User: The target is a NUDIX domain-containing protein from Niallia taxi, possibly just one domain of it.

Target sequence: MNEVFGEKVTNSHYCYRKDVYAVTLLEGKVMTVLNSHGHYFLPGGGVEVGESNLDCLAREVLEETGYTLEKAKYIGNASNYFTSLKNNPIHNDGYFYLTSIGECVQNPMETEYCMEWVDVKKSLSLLIHSHHVWAVKKAALKNL

Starting binder sequence: PEFLILEDPDAPEDDRVTVVIRLPGPDRSSAFRRRFRSQYRRARRVERAQRGSRRVARLFARFERALRRGDAAAALAALEEIVA

Here is the predicted structure of the unmutated complex.
Amino acid sequence: MNEVFGEKVTNSHYCYRKDVYAVTLLEGKVMTVLNSHGHYFLPGGGVEVGESNLDCLAREVLEETGYTLEKAKYIGNASNYFTSLKNNPIHNDGYFYLTSIGECVQNPMETEYCMEWVDVKKSLSLLIHSHHVWAVKKAALKNL
Amino acid sequence: PEFLILEDPDAPEDDRVTVVIRLPGPDRSSAFRRRFRSQYRRARRVERAQRGSRRVARLFARFERALRRGDAAAALAALEEIVA
Repeated sequence: MNEVFGEKVTNSHYCYRKDVYAVTLLEGKVMTVLNSHGHYFLPGGGVEVGESNLDCLAREVLEETGYTLEKAKYIGNASNYFTSLKNNPIHNDGYFYLTSIGECVQNPMETEYCMEWVDVKKSLSLLIHSHHVWAVKKAALKNL
Repeated sequence: PEFLILEDPDAPEDDRVTVVIRLPGPDRSSAFRRRFRSQYRRARRVERAQRGSRRVARLFARFERALRRGDAAAALAALEEIVA
């Protein structure tokens, strides 16, 4: 069953985007990225044409954090309906993976984003997207 | 960057983990990638057939160390030794 978050406005034309996200847990913390507006996200992003979920996940983690992705285990799918900062209605169809990272092999390519390890409990109130919060909760339970 | 995705589809679903290898440079040969994927699956088959083998465990540890330092050639060599 697909989990759905946010409020879909009737008769709006939502821009569909298939995204993949990494939930990396280490010593009670989760890896996040913080944008210039103070919003916390899980590392990840939109799957490109001809790109597999895992290729996308590895690429986005490397681009946003500079770390290599070493391992990934699929943990679920959830959608979020929201309005972007540019006032575009978005249907974010997110695929979530429990991940481990390797070494930092480059500087992050996005200079306005900052990678941050955030306490798992604090992340539940800091992450801006509800399906990111859901994924962190789910990953923490699976790690039992 | 180019990534090599290693999967073991025969692993139990609850234990199915994907291994990702970063390959520097966009022109890494497709023959190298095909051989790597093939040898990984074969090595995992040997591991399942030889449960508890200290030799296989040591060679997989060598494989993991080579992955961590980004040495894809050494990682492949470890897999080939497992299969041999």

Model: All structures and binding outcomes here are predictions from modeled interfaces, not measurements.

User: What does R22N do in the binder's second strand?

Model: Predicted affinity falls. The binder has no reliable placement on the target with either Arg22 or Asn22, so contacts cannot explain the drop. The starting sequence remains the working design.

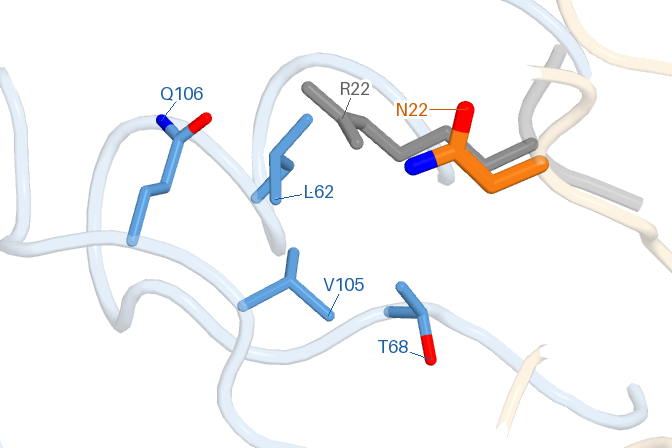
R22N near target Leu62, Thr68, Val105 and Gln106, with the old side chain gray, the new one orange and target residues blue. In every panel, a dashed line is a polar contact in that particular model; the text goes by what most predictions agree on, which may be fewer bonds.

User: And V20I, in the same strand?

Model: This candidate is a better predicted binder and becomes the working design. With Val20 the placement was uncertain. Now Ile20 rests against target Leu69, Glu70 and Lys71, and its backbone hydrogen-bonds to that of Glu70. Isoleucine keeps valine's strand-friendly branching, and its extra carbon may fill this patch better.

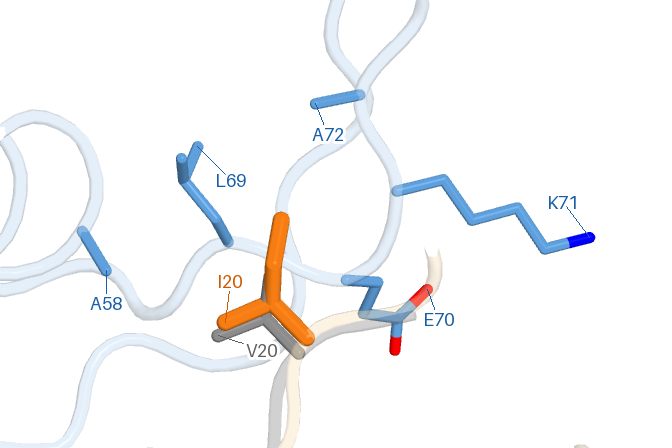
V20I with target Ala58, Leu69, Glu70, Lys71 and Ala72.

User: What about T18E together with I20R?

Model: The pair is predicted to destabilize the complex severely, so neither is kept. Binder Thr18 lay against target Leu54 and shared a backbone hydrogen bond with Ala72, while Ile20 held the neighboring stretch. With Glu18 and Arg20, no dependable binding arrangement emerges. Long, charged side chains probably suit this largely nonpolar patch poorly, though their effects cannot be separated.

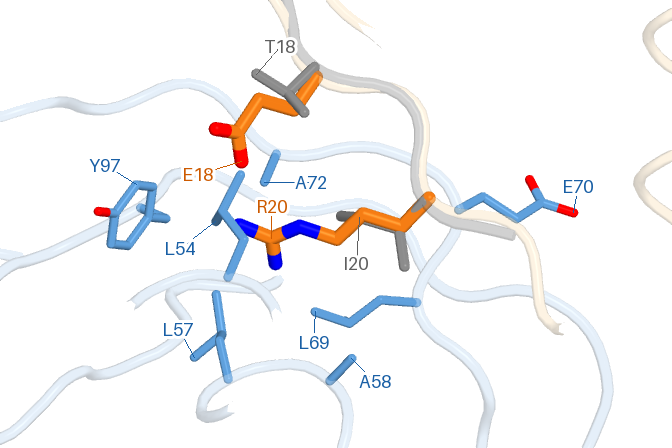
T18E and I20R overlaid on the working design's pose, with target Leu54, Leu57, Ala58, Leu69, Glu70, Ala72 and Tyr97.

User: How does V19Q fare, between those positions?

Model: Predicted affinity is about the same. Binder Val19 only grazes target Glu70 and Lys71, whereas Gln19 hydrogen-bonds to the Glu70 backbone and leans on Lys71. The new bond may merely repay the cost of taking a polar group out of water. Val19 stays.

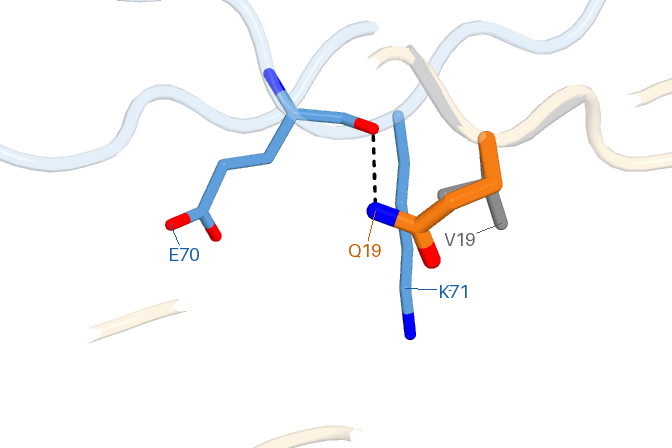
V19Q beside target Glu70 and Lys71.

User: What happens with F3W in the first strand?

Model: It is predicted to stabilize the complex, and the working design takes it on. Binder Phe3 sat against Ala58 and Arg59 of a target helix. Trp3 keeps those contacts and extends to Asp55, touching it and forming a hydrogen bond. The broader ring, with its NH donor, appears to suit this partly polar surface.

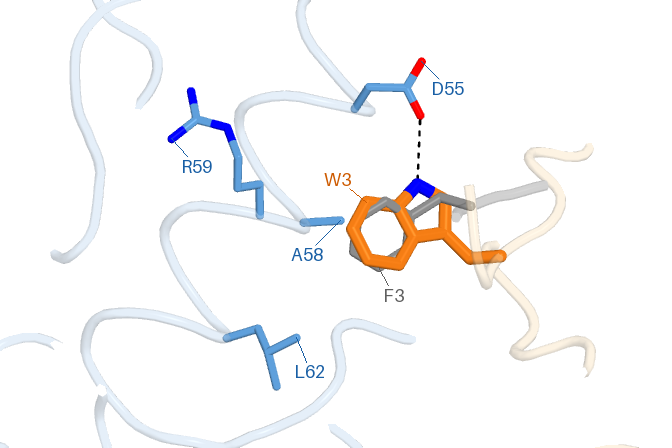
F3W with target Asp55, Ala58, Arg59 and Leu62.

User: What does T18A do?

Model: Predicted affinity rises sharply, and Ala18 is carried forward. It gives up threonine's contact with target Leu54 but retains the backbone hydrogen bond to Ala72. A plausible reading is that space is tight here, and a small nonpolar side chain lets the strands pair comfortably.

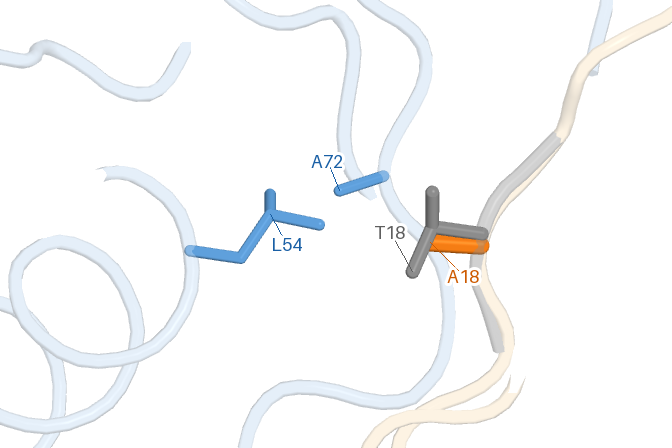
T18A near target Leu54 and Ala72.

User: And R54G, in the binder's second helix?

Model: The predicted binding is essentially unchanged. Neither arginine nor glycine at binder position 54 makes a lasting contact with the target, which fits that result. The replacement is not adopted.

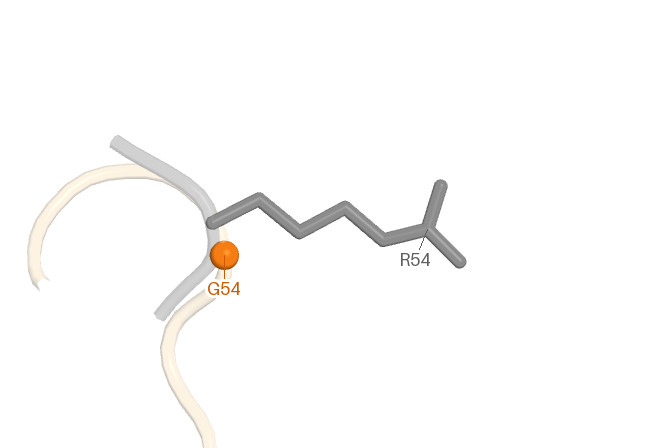
R54G, with no target residue close enough to draw.

User: What if I5A and V17A are combined?

Model: That candidate is a much poorer predicted binder and is dropped. In the first strand, binder Ile5 touched target Leu54 and Asp55, but Ala5 reaches only Leu54. In a loop, binder Val17 met target Lys71, Lys73 and Leu144, but Ala17 keeps only Lys73. Binder Arg22 also loses target Val105. Reduced nonpolar packing is a likely cause, though neither replacement can be singled out.

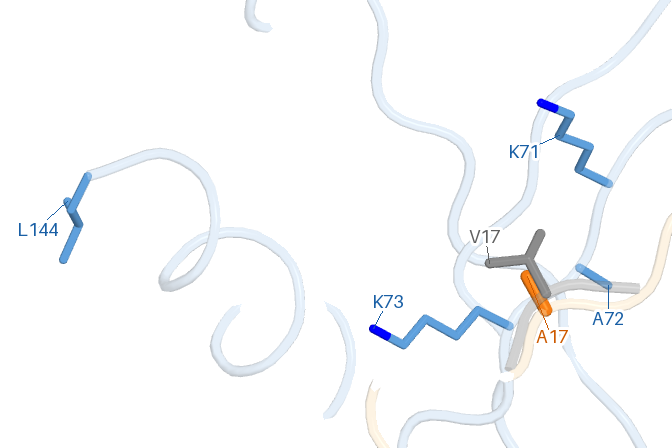
V17A, one of the paired replacements, with target Lys71, Ala72, Lys73 and Leu144.

User: How about V17W?

Model: Predicted affinity holds roughly steady. Like valine, binder Trp17 contacts target Lys71 and Lys73, but it trades Leu144 for Ala72 and Leu98. This loop position seems to have room for bulk without profiting from it, so Val17 remains.

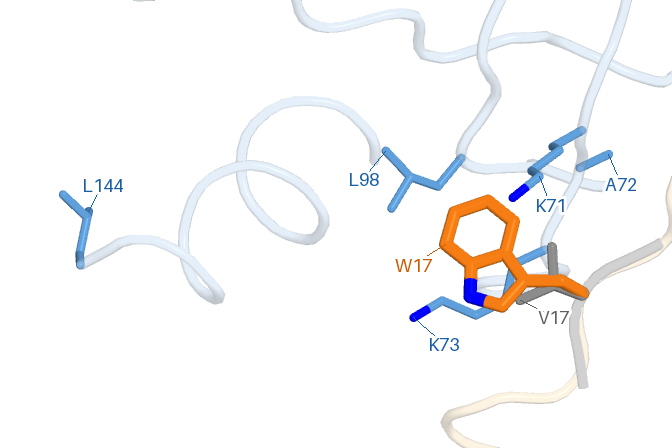
V17W among target Lys71, Ala72, Lys73, Leu98 and Leu144.

User: What comes of P1S with L67V?

Model: Together they are predicted to stabilize the complex, and both enter the working design. At the binder's N-terminus, Pro1 only brushed target Asp55, while Ser1 hydrogen-bonds to it. In the second helix, Val67 lightly touches target Glu70, where Leu67 had no persistent contact.

Other contacts shift too. Binder Glu64 and Arg68 gain salt bridges to target Lys71 and Glu70, respectively, and binder Trp3 reaches target Leu62. Meanwhile Trp3 loses its hydrogen bond to Asp55, and binder Ile5 and Arg22 ease away from target Asp55 and Val105. The gain may reflect this wider resettling and cannot be assigned to either replacement.

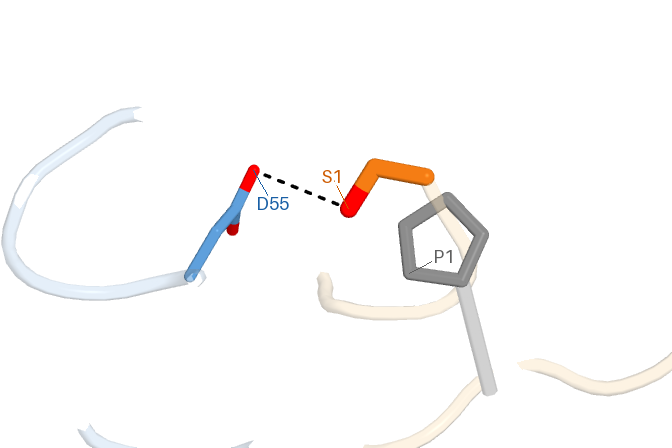
P1S, one of the paired replacements, beside target Asp55.

User: What is the effect of W3K?

Model: Predicted affinity falls steeply, so Trp3 stays. Binder Lys3 forms a salt bridge with target Asp55 and still touches Ala58, but gives up Arg59 and Leu62. The hydrogen bond from binder Ser1 to Asp55 disappears, as does the backbone bond between binder Arg68 and target Glu103. An exposed charge pair apparently cannot substitute for a broad aromatic face.

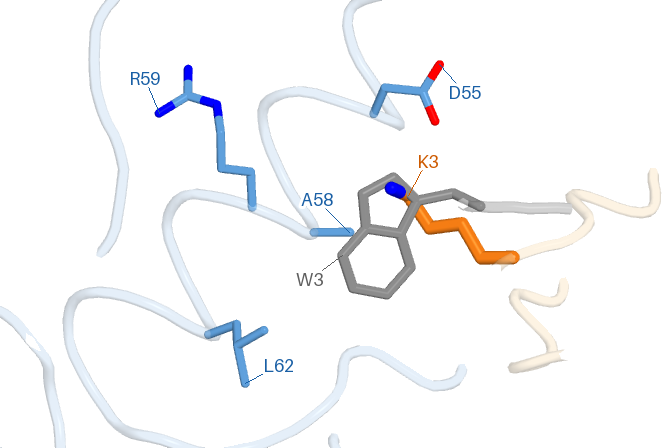
W3K with target Asp55, Ala58, Arg59 and Leu62.

User: And R69S, in the second helix?

Model: It makes little predicted difference. Binder Arg69 and Ser69 both just skim target Glu103, suggesting that this side chain contributes little despite the nearby opposite charge. The working design keeps Arg69.

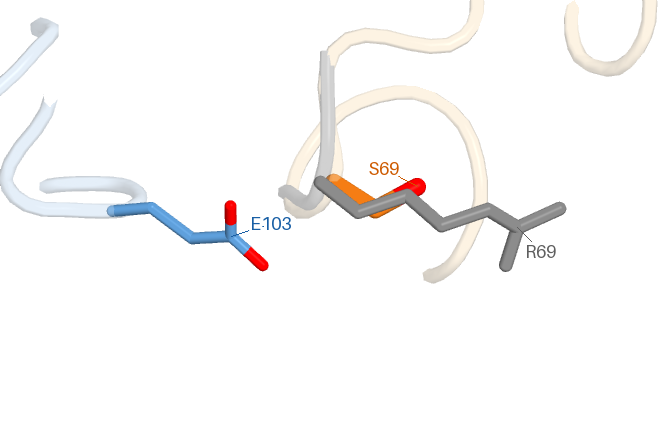
R69S near target Glu103.

User: What about R68K next door?

Model: The candidate is a comparable predicted binder. Binder Lys68 preserves arginine's packing and salt bridge with target Glu70. The backbone hydrogen bond with target Glu103 gives way to a bond to the backbone of Ile101. Either long, positive side chain seems to serve, and Arg68 is retained.

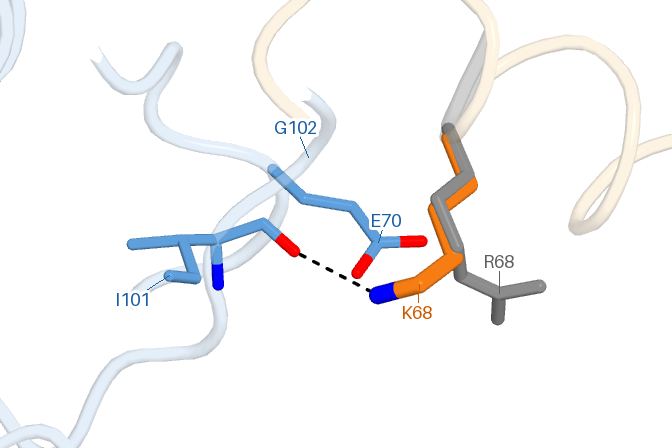
R68K with target Glu70, Ile101 and Gly102.

User: How does R22A turn out?

Model: It is predicted to destabilize the complex greatly and is set aside. Binder Arg22 has only glancing contact with target Leu62 and Val105, and Ala22 has no consistent contact. So small a loss does not explain the drop. Since asparagine also fared worse, arginine may support the binder's own structure or charge balance.

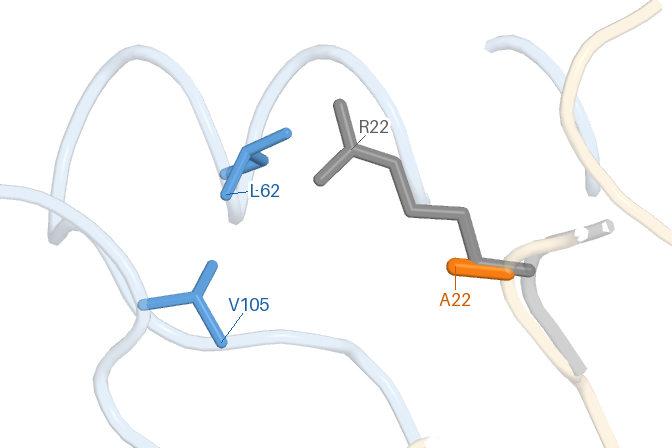
R22A near target Leu62 and Val105.

User: What does V19A do?

Model: Predicted affinity drops sharply. Binder Val19 hardly meets target Glu70, yet with Ala19 the binder no longer has a reliable placement. Both valine and glutamine are tolerated, so this position may need more bulk than alanine offers to support the strand. Val19 stays.

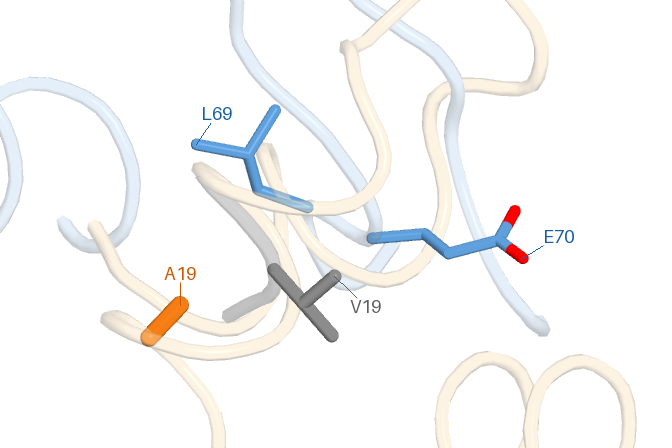
V19A overlaid on the working design's pose, with target Leu69 and Glu70.

User: And A18V?

Model: This is a poorer predicted binder, so it is not kept. Binder Val18 retains the backbone bond to target Ala72 and adds packing against Leu54 and Ala72. However, binder Ile20 loses its packing with target Glu70 and Lys71, and binder Arg68 loses its backbone bond to target Glu103. The added bulk may nudge neighboring contacts apart.

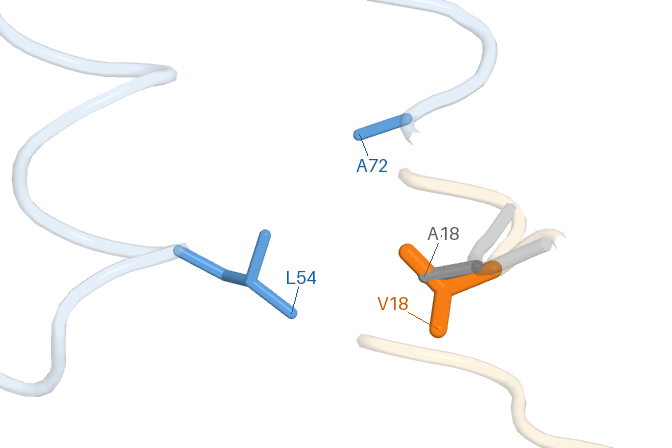
A18V with target Leu54 and Ala72.

User: What happens with A18T in the current design?

Model: Predicted affinity falls a long way, and Ala18 remains. Threonine regains contact with target Leu54 and keeps the backbone bond to Ala72, so lost contacts are not the explanation. It is about valine's size, which suggests an extra cost for placing a hydroxyl beside the nonpolar Leu54.

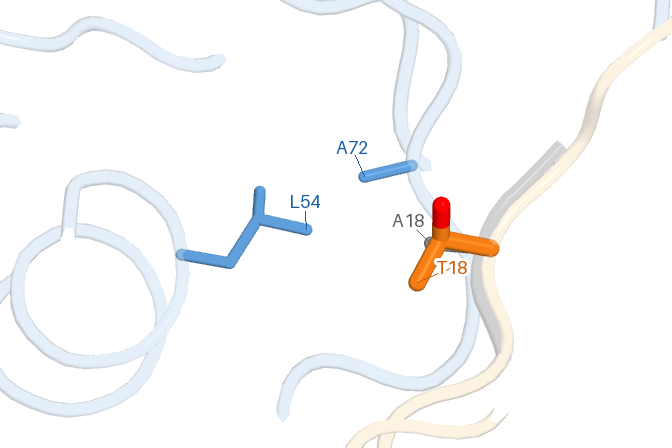
A18T beside target Leu54 and Ala72.

User: How about I5L?

Model: The replacement is predicted to destabilize the complex and is not adopted. Both side chains contact target Leu54, but with Leu5, binder Ile20 no longer rests against target Glu70 and Lys71. Isoleucine's branch near the backbone may hold the binder's strands in a better-fitting shape.

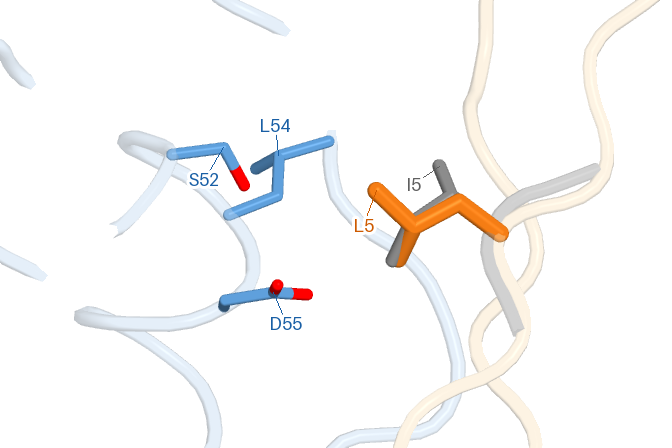
I5L with target Ser52, Leu54 and Asp55.

User: And A18L?

Model: It gives a far poorer predicted binder, leaving the working design unchanged. Binder Leu18 keeps the backbone bond to target Ala72, and both it and Ile20 now touch target Leu54, while binder Val17 loses target Lys73. Leucine is nonpolar, so crowding is the likelier problem, in keeping with the other larger residues here.

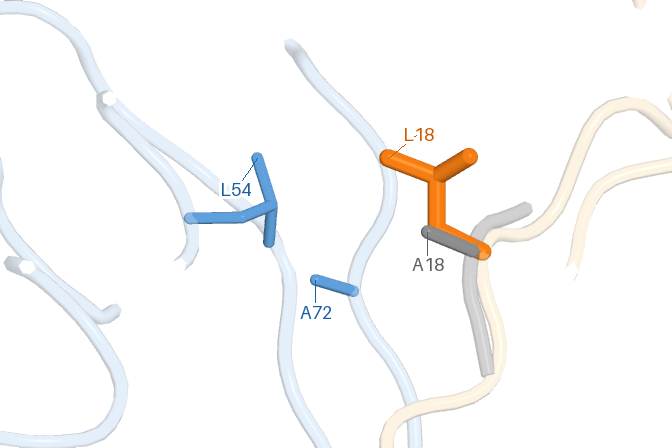
A18L next to target Leu54 and Ala72.

User: Which design is best overall?

Model: The working design carrying P1S, F3W, T18A, V20I and L67V. It is a far better predicted binder than the start, and its interface is modeled with confidence.

Its sequence is: SEWLILEDPDAPEDDRVAVIIRLPGPDRSSAFRRRFRSQYRRARRVERAQRGSRRVARLFARFERAVRRGDAAAALAALEEIVA

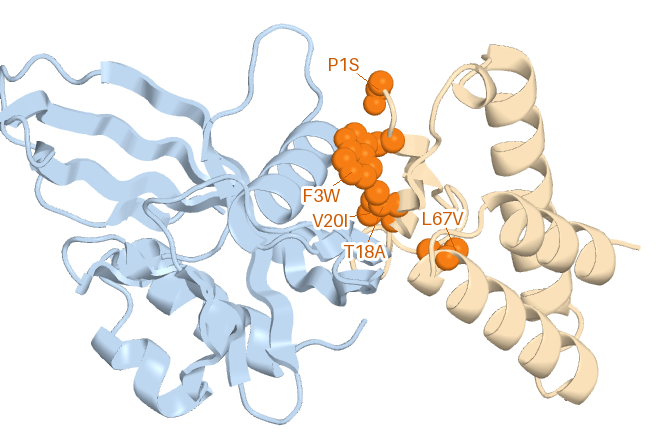
The whole final complex, with the target pale blue, the binder pale orange and side chains that differ from the start as orange spheres.

User: What does this target want from a binder?

Model: The predictions favor a strand that pairs with the target's own, through backbone hydrogen bonds from binder positions 18 and 20 to target Ala72 and Glu70. Position 18 does best with small, nonpolar alanine, and position 20 with isoleucine against target Leu69, Glu70 and Lys71. Nearby, binder Val17 covers target Lys71, Lys73 and Leu144, with tryptophan also tolerated, and the backbone of binder Asp14 hydrogen-bonds to Lys73.

Against the target helix, they favor a broad aromatic at binder position 3, spanning Asp55, Ala58, Arg59 and Leu62, and isoleucine at position 5 against Leu54. Polar contacts complete the modeled interface: binder Ser1 with target Asp55, binder Glu64 with target Lys71, and arginine or lysine at binder position 68 with target Glu70.

They argue against larger residues at binder position 18, charges at 18 and 20 together, lysine at 3, leucine at 5, and shortening 5 and 17 together. Alanine at 19 or 22 is also disfavored, even though those positions make little direct contact with the target.